A nanobody against a GAF domain protein from Bacteroidia

A phenylalanine ends the chain of this target, a GAF domain-containing protein from Bacteroidia, and lies in a site of hydrophobic helix and strand residues bordered by acidic loops. All structures and binding effects described here were computed, and none was measured.

Target sequence: MTSPDFPATFQKVSDLINLNPEDLLFRICQLLKQEVYHYDWVGFYILDQEKNELVLGPYVGKPTQHTNIAIGKGICGQVAESGRTMVVQDVTQVENYISCGLDVQSEIVVPVMKDGLFVAELDIDSHSPAPFTEEDSKFLARICEMLASHF

Starting nanobody: QVQLVESGGGLVQAGDSLRLSCAASGRTFGILTRAWFRQAPGKEREFVAAITIPDGSTYYADSVRGRFTISKDNAKNTVNLRMNSLKSEDTAIYYCAAGYFPPIESLDEPEEYRYWGQGTQVTVSS

Computed backbone of the complex, before any changes:
């Protein structure tokens, strides 16, 4: 198993963003899951400002029952509250965790920030223990920075 | 904010056809499901049809299958509902709805849709 080619994958994501298709977020999820071995579930949660909660957006992976998540609840809710990336290498070590599935061992959630305000987040689950590196965090953060203007 | 505006409602006779349109505007980024619901007097809002993006898959309530057709006009960001062989029981306010990515088994649940139009009245006289 070789390390992902993040520069090459980033170029593909950048090309998708520039193309700006109607299903951009879904295609980004597909591309990430296809190109990075330890990305087993990839999806977006979008802030519903009126209800002040996260709503499940486009995703790729097994269906989830967490279609609405309160701010502050679980990893996703904590990232929405703080506006800062959360990397959880072992979900059993987190008290405020919402179980996404039986096989999930780790999770990274990266916020999409527009003009300093949280608008959405990229949520990635992995069935692998401790799979995320600094390269994952930087790569995903750059993607979310590029996406900010689309929100 | 996403804004949905329905048009095309009216009074018709049983057996007639009618075409409803739903124009979407605003920040539609991430919206992958569009649907029609209806509400008859004294009844709860019920699912009519849905279309998913980008594959264009369509889904229908049993009561309208074979008579109604949902379609999307990508150029105008509109979703249409062509209603053929209308019956008096089709009389209702028809609402356009939009959601991000509802599960397919829940497309008939109003709670899965974030944005709603104000509705357009369809009245079918016998």
């Amino acid at each position: 198993m070789t390390s992902p080619d993040f520069p090459a994958t980033f170029q593909k994501v950048s090309d998708l963003i520039n193309l700006n298709p109607e299903d951009l977020l879904f295609r980004i999820c597909q591309l990430l899951k296809q190109e990075v071995y330890h990305y087993d579930w990839v999806g977006f949660y979008i802030l519903d400002q009126e209800k002040n909660e996260l709503v499940l957006g486009p995703y790729v992976g097994k269906p989830t029952q967490h279609t609405n998540i309160a701010i502050g609840k679980g990893i996703c809710g904590q990232v929405a509250e703080s506006g800062r990336t959360m990397v959880v290498q072992d979900v059993t070590q987190v008290e405020n965790y919402i179980s996404c599935g039986l096989d999930v061992q780790s999770e990274i959630v990266v916020p999409v920030m527009k003009d300093g305000l949280f608008v959405a987040e990229l949520d990635i689950d992995s069935h692998s223990p401790a799979p995320f590196t600094e390269e994952d965090s930087k790569f995903l953060a750059r993607i979310c920075e590029m996406l900010a203007s689309h929100f | 904010q996403v804004q949905l505006v329905e048009s095309g409602g009216g009074l018709v006779q049983a057996g007639d056809s009618l075409r409803l349109s739903c124009a979407a505007s605003g920040r539609t980024f991430g919206i992958l499901t569009r649907a029609w619901f209806r509400q008859a007097p004294g009844k709860e809002r019920e699912f009519v049809a849905a279309i998913t993006i980008p594959d264009g898959s369509t889904y229908y309530a049993d009561s309208v299958r074979g008579r109604f057709t949902i379609s999307k006009d990508n150029a105008k960001n509109t979703v249409n509902l062509r209603m053929n062989s209308l019956k008096s029981e089709d009389t209702a306010i028809y609402y356009c709805a939009a959601g991000y990515f509802p599960p397919i088994e829940s497309l008939d649940e109003p709670e899965e849709y974030r944005y709603w139009g104000q509705g357009t009245q369809v009245t079918v006289s016998s």

Residues are numbered sequentially along each chain, not by an antibody scheme.

The first mutant was L32K/F101R. L32 in CDR1 had touched target D23 and P58, and F101 in CDR3 had lain against target F26, G57, P58 and Y59. Predicted affinity was far lower. No reliable pose emerged, perhaps because charges had entered a largely nonpolar patch, though either edit could have been responsible.

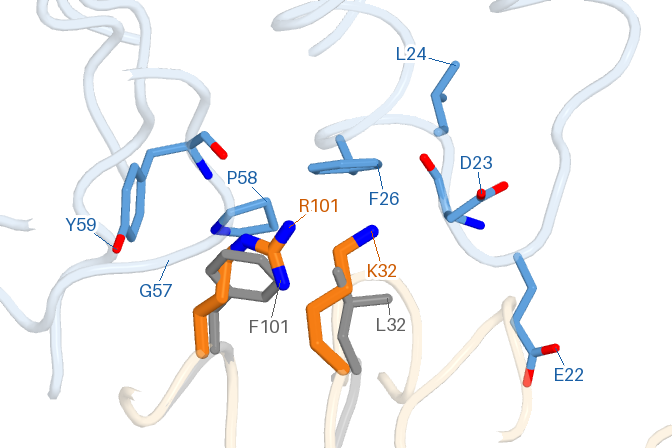
L32K/F101R is laid onto the earlier pose near target D23, F26, P58 and Y59, with old side chains gray, new ones orange and target residues blue. The close-ups each come from a single predicted structure, whose polar contacts are dashed; the discussion ignores those that don't recur across predictions.

F29V/L32P changed two CDR1 residues: F29, which touched target L24, L25, H150 and F151, and again L32. The pair was predicted to destabilize the complex greatly. The binder could not be placed with confidence, and proline may have distorted the loop.

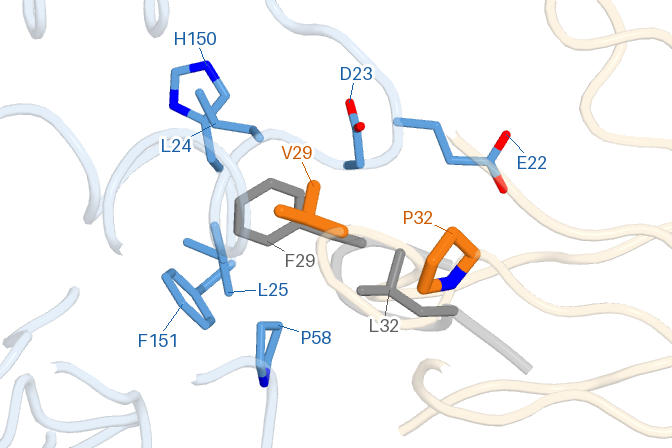
F29V/L32P is shown with target D23, L24, L25, P58, H150 and F151.

Y100E replaced a CDR3 tyrosine that rested on target I46. The predicted effect was strongly negative. No dependable pose was found; a carboxylate probably suited this hydrophobic strand poorly.

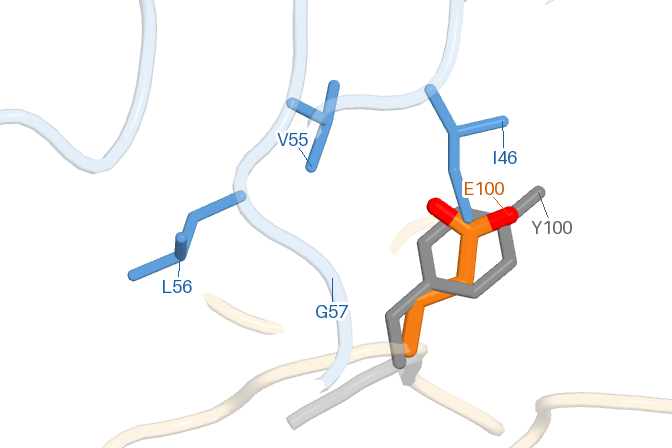
Y100E is laid onto the earlier pose by target I46, V55, L56 and G57.

I53V/F101T shortened a CDR2 residue touching target E22 and removed the ring from the patch around target P58. Predicted affinity was higher, and this became the best design so far. V53 still touched E22, while T101 had no steady contact. The pose shifted: binder R27 reached target V119, lost its hydrogen bond to the F151 backbone and moved away from the like charge of target K114. That repositioning may have helped, but neither edit could be credited alone.

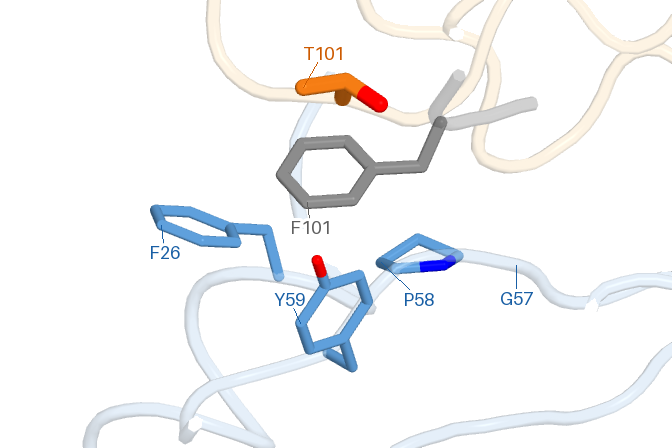
F101T is shown with target F26, G57, P58 and Y59.

F29V was then made by itself, removing the ring that met target L24, L25, H150 and F151. It was predicted to stabilize the complex and was carried forward. Valine kept L25 and F151, and the pose shifted again, bringing binder L32 and T101 onto target P58 and binder Y100 onto target V55. The smaller side chain may have let the loops settle more favorably.

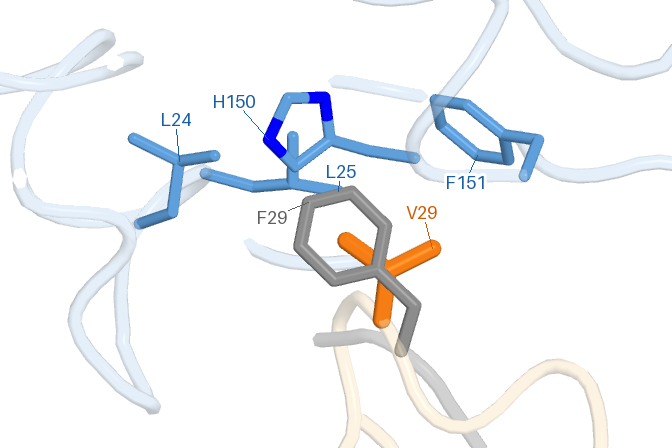
F29V is shown with target L24, L25, H150 and F151.

In L32I/R114G, the leucine had touched target D23, F26 and P58. R114 in CDR3 had formed salt bridges with target D48 and E53, touched V55 and sat near the like charge of K51. The mutant was expected to reduce affinity sharply. Its pose was uncertain, and the effects of altered branching and a more flexible backbone could not be separated.

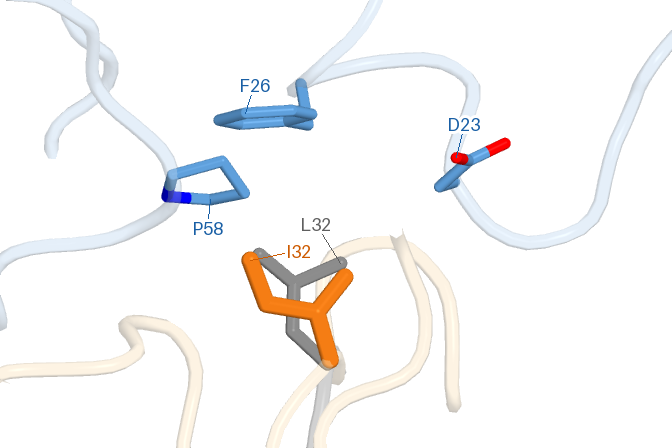
L32I is shown with target D23, F26 and P58.

P54Q changed a CDR2 proline that lay against target F26. Predicted affinity was essentially unchanged, and the edit was not kept. Glutamine touched F26 too, suggesting that this contact did not require proline.

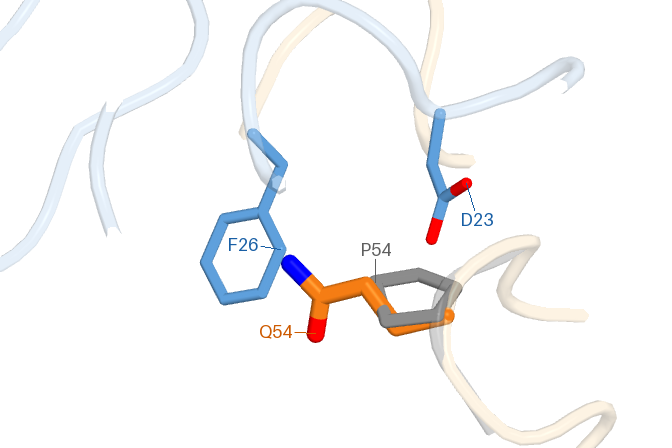
P54Q is shown with target D23 and F26.

L32F put an aromatic ring in place of the leucine between target D23, F26 and P58. By the score it was far inferior to the best design so far. No convincing pose remained, possibly because the ring was too bulky for the space.

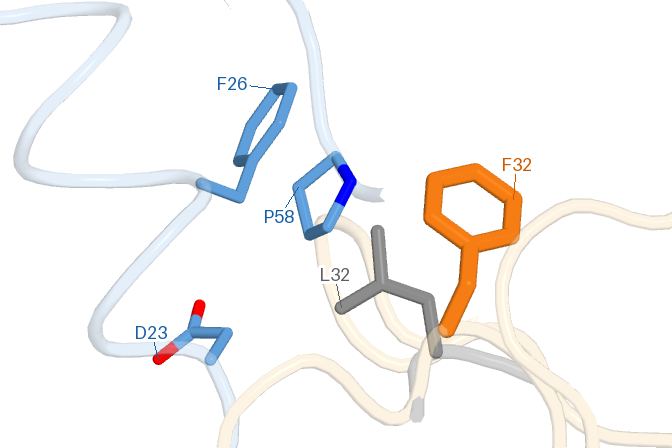
L32F is shown with target D23, F26 and P58.

L32G removed that same side chain altogether. Predicted affinity was much lower. Glycine made no lasting contact, and binder T101 left target P58 while gaining hydrogen bonds to the backbone of target L56 and G57. These apparently did not make up for the lost packing. Together with L32F, this suggested that leucine's size mattered.

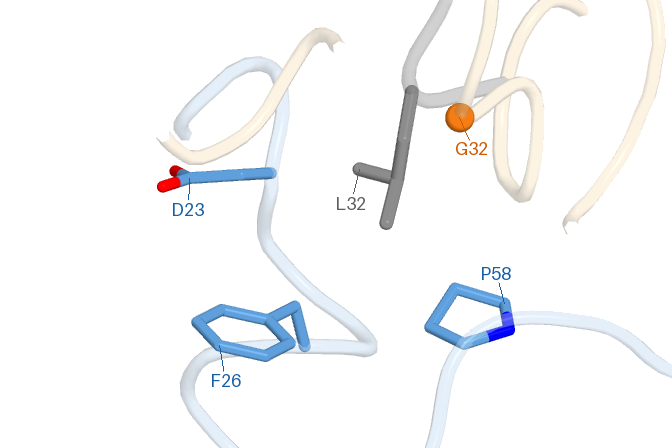
L32G is shown with target D23, F26 and P58.

T101W enlarged the threonine that now touched target P58 and Y59. The edit was predicted to destabilize the complex severely. The model gave no trustworthy pose, and the indole may have been too large to fit there.

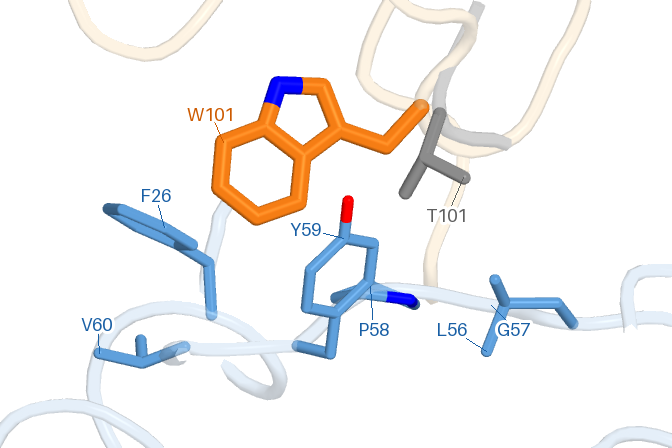
T101W is shown with target F26, G57, P58 and Y59.

R27Y replaced the CDR1 arginine lying on target V119 and F151. Its predicted effect was large and negative. Tyrosine kept F151 but lost V119, so arginine's long, flexible chain may have spanned the two better than a rigid ring.

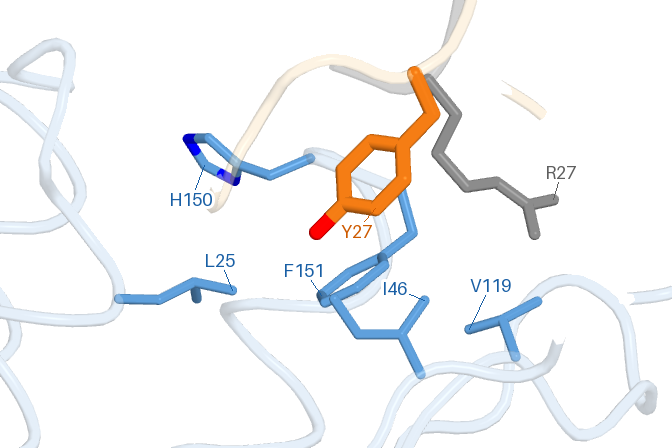
R27Y is shown with target V119, H150 and F151.

V29F/T101F restored both original phenylalanines, where valine had touched target L25 and F151 and threonine target P58 and Y59. The mutant was far inferior by the score. Yet F29 added target L24 and H150, and F101 added target F26. Wider contact did not explain the result; the rings may have held the binder in a less favorable position.

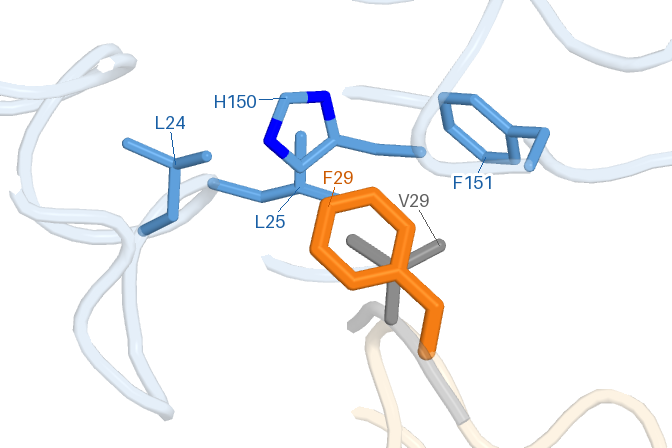
V29F is shown with target L24, L25, H150 and F151.

G30R added a long, charged side chain to CDR1 where glycine had only grazed target L25 and P58. It was expected to reduce affinity greatly. The binder had no well-defined pose, probably because this nonpolar spot offered arginine little room.

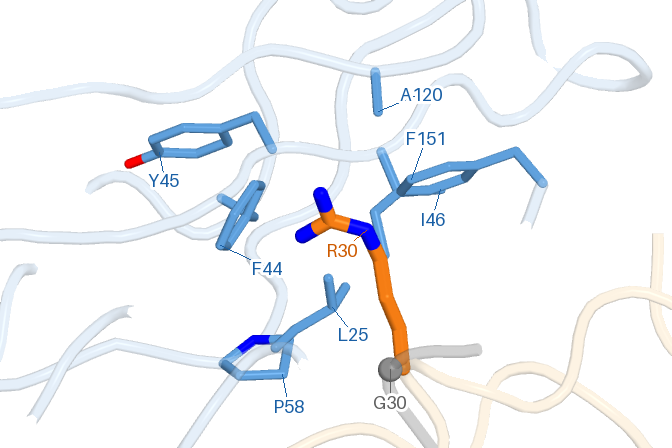
G30R is laid onto the earlier pose among target L25, I46, P58 and F151.

R114F replaced the arginine that paired with target D48 and E53 and lay near K51 and V55. Predicted affinity was lower. The ring touched target V55 and T67, but this packing apparently did not offset the lost salt bridges.

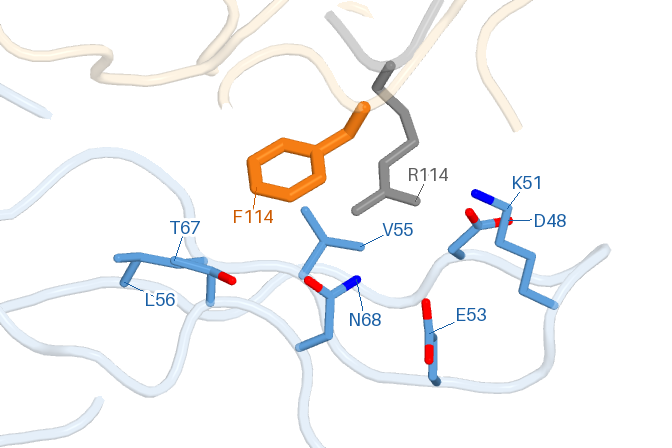
R114F is shown with target D48, K51, E53, V55 and T67.

R114N put a short amide in place of the same arginine, with its salt bridges to target D48 and E53. It was expected to enhance affinity greatly and was kept. Asparagine only brushed target V55, while binder Q1, in the framework, gained hydrogen bonds to target D48 and the Q49 backbone and touched E50. Both asparagine and phenylalanine removed the like charge near target K51, so that relief alone could not explain the gain. More likely, the small polar residue let Q1 engage the acidic loop.

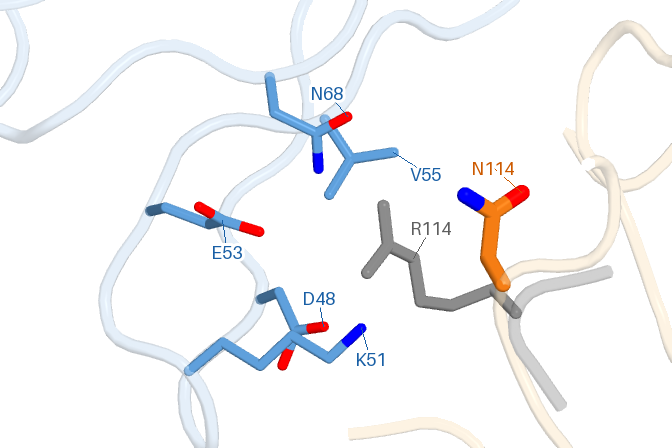
R114N is shown with target D48, K51, E53 and V55.

The best design overall was F29V/I53V/F101T/R114N, with a confidently modelled interface and a predicted affinity far higher than at the start.

Final nanobody: QVQLVESGGGLVQAGDSLRLSCAASGRTVGILTRAWFRQAPGKEREFVAAITVPDGSTYYADSVRGRFTISKDNAKNTVNLRMNSLKSEDTAIYYCAAGYTPPIESLDEPEEYNYWGQGTQVTVSS

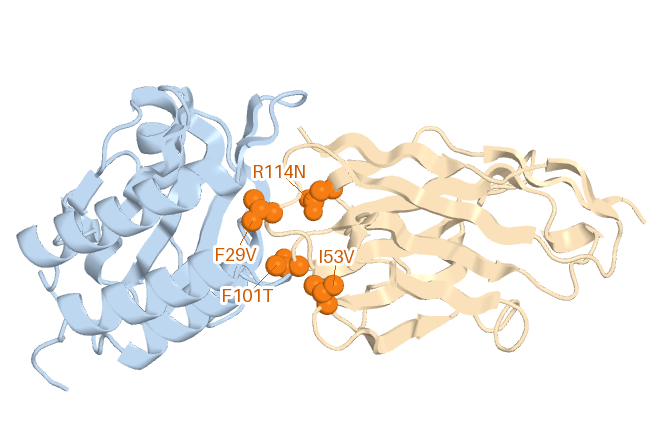
The final complex is shown with the target pale blue, the binder pale orange and the side chains that differ from the start as orange spheres.

The predictions favored a binder with modestly sized side chains along the target's hydrophobic surface. In CDR1, that meant valine at 29 against target L25, H150 and F151, leucine at 32 against D23 and P58, and glycine at 30, with the long R27 across target V119 and F151. In CDR3, they favored aromatic Y100 on target I46, V55, L56 and G57, beside a small residue such as T101 on P58 and Y59. Polar groups served the acidic rim: binder K72 and N74 at target E22, and binder Q1 at target D48, with a short neutral amide at binder position 114. The predictions disfavored charge at binder positions 30 and 100, loss of the side chain at 32, and aromatic rings at 27, 29, 32 or 114, as well as tryptophan at 101.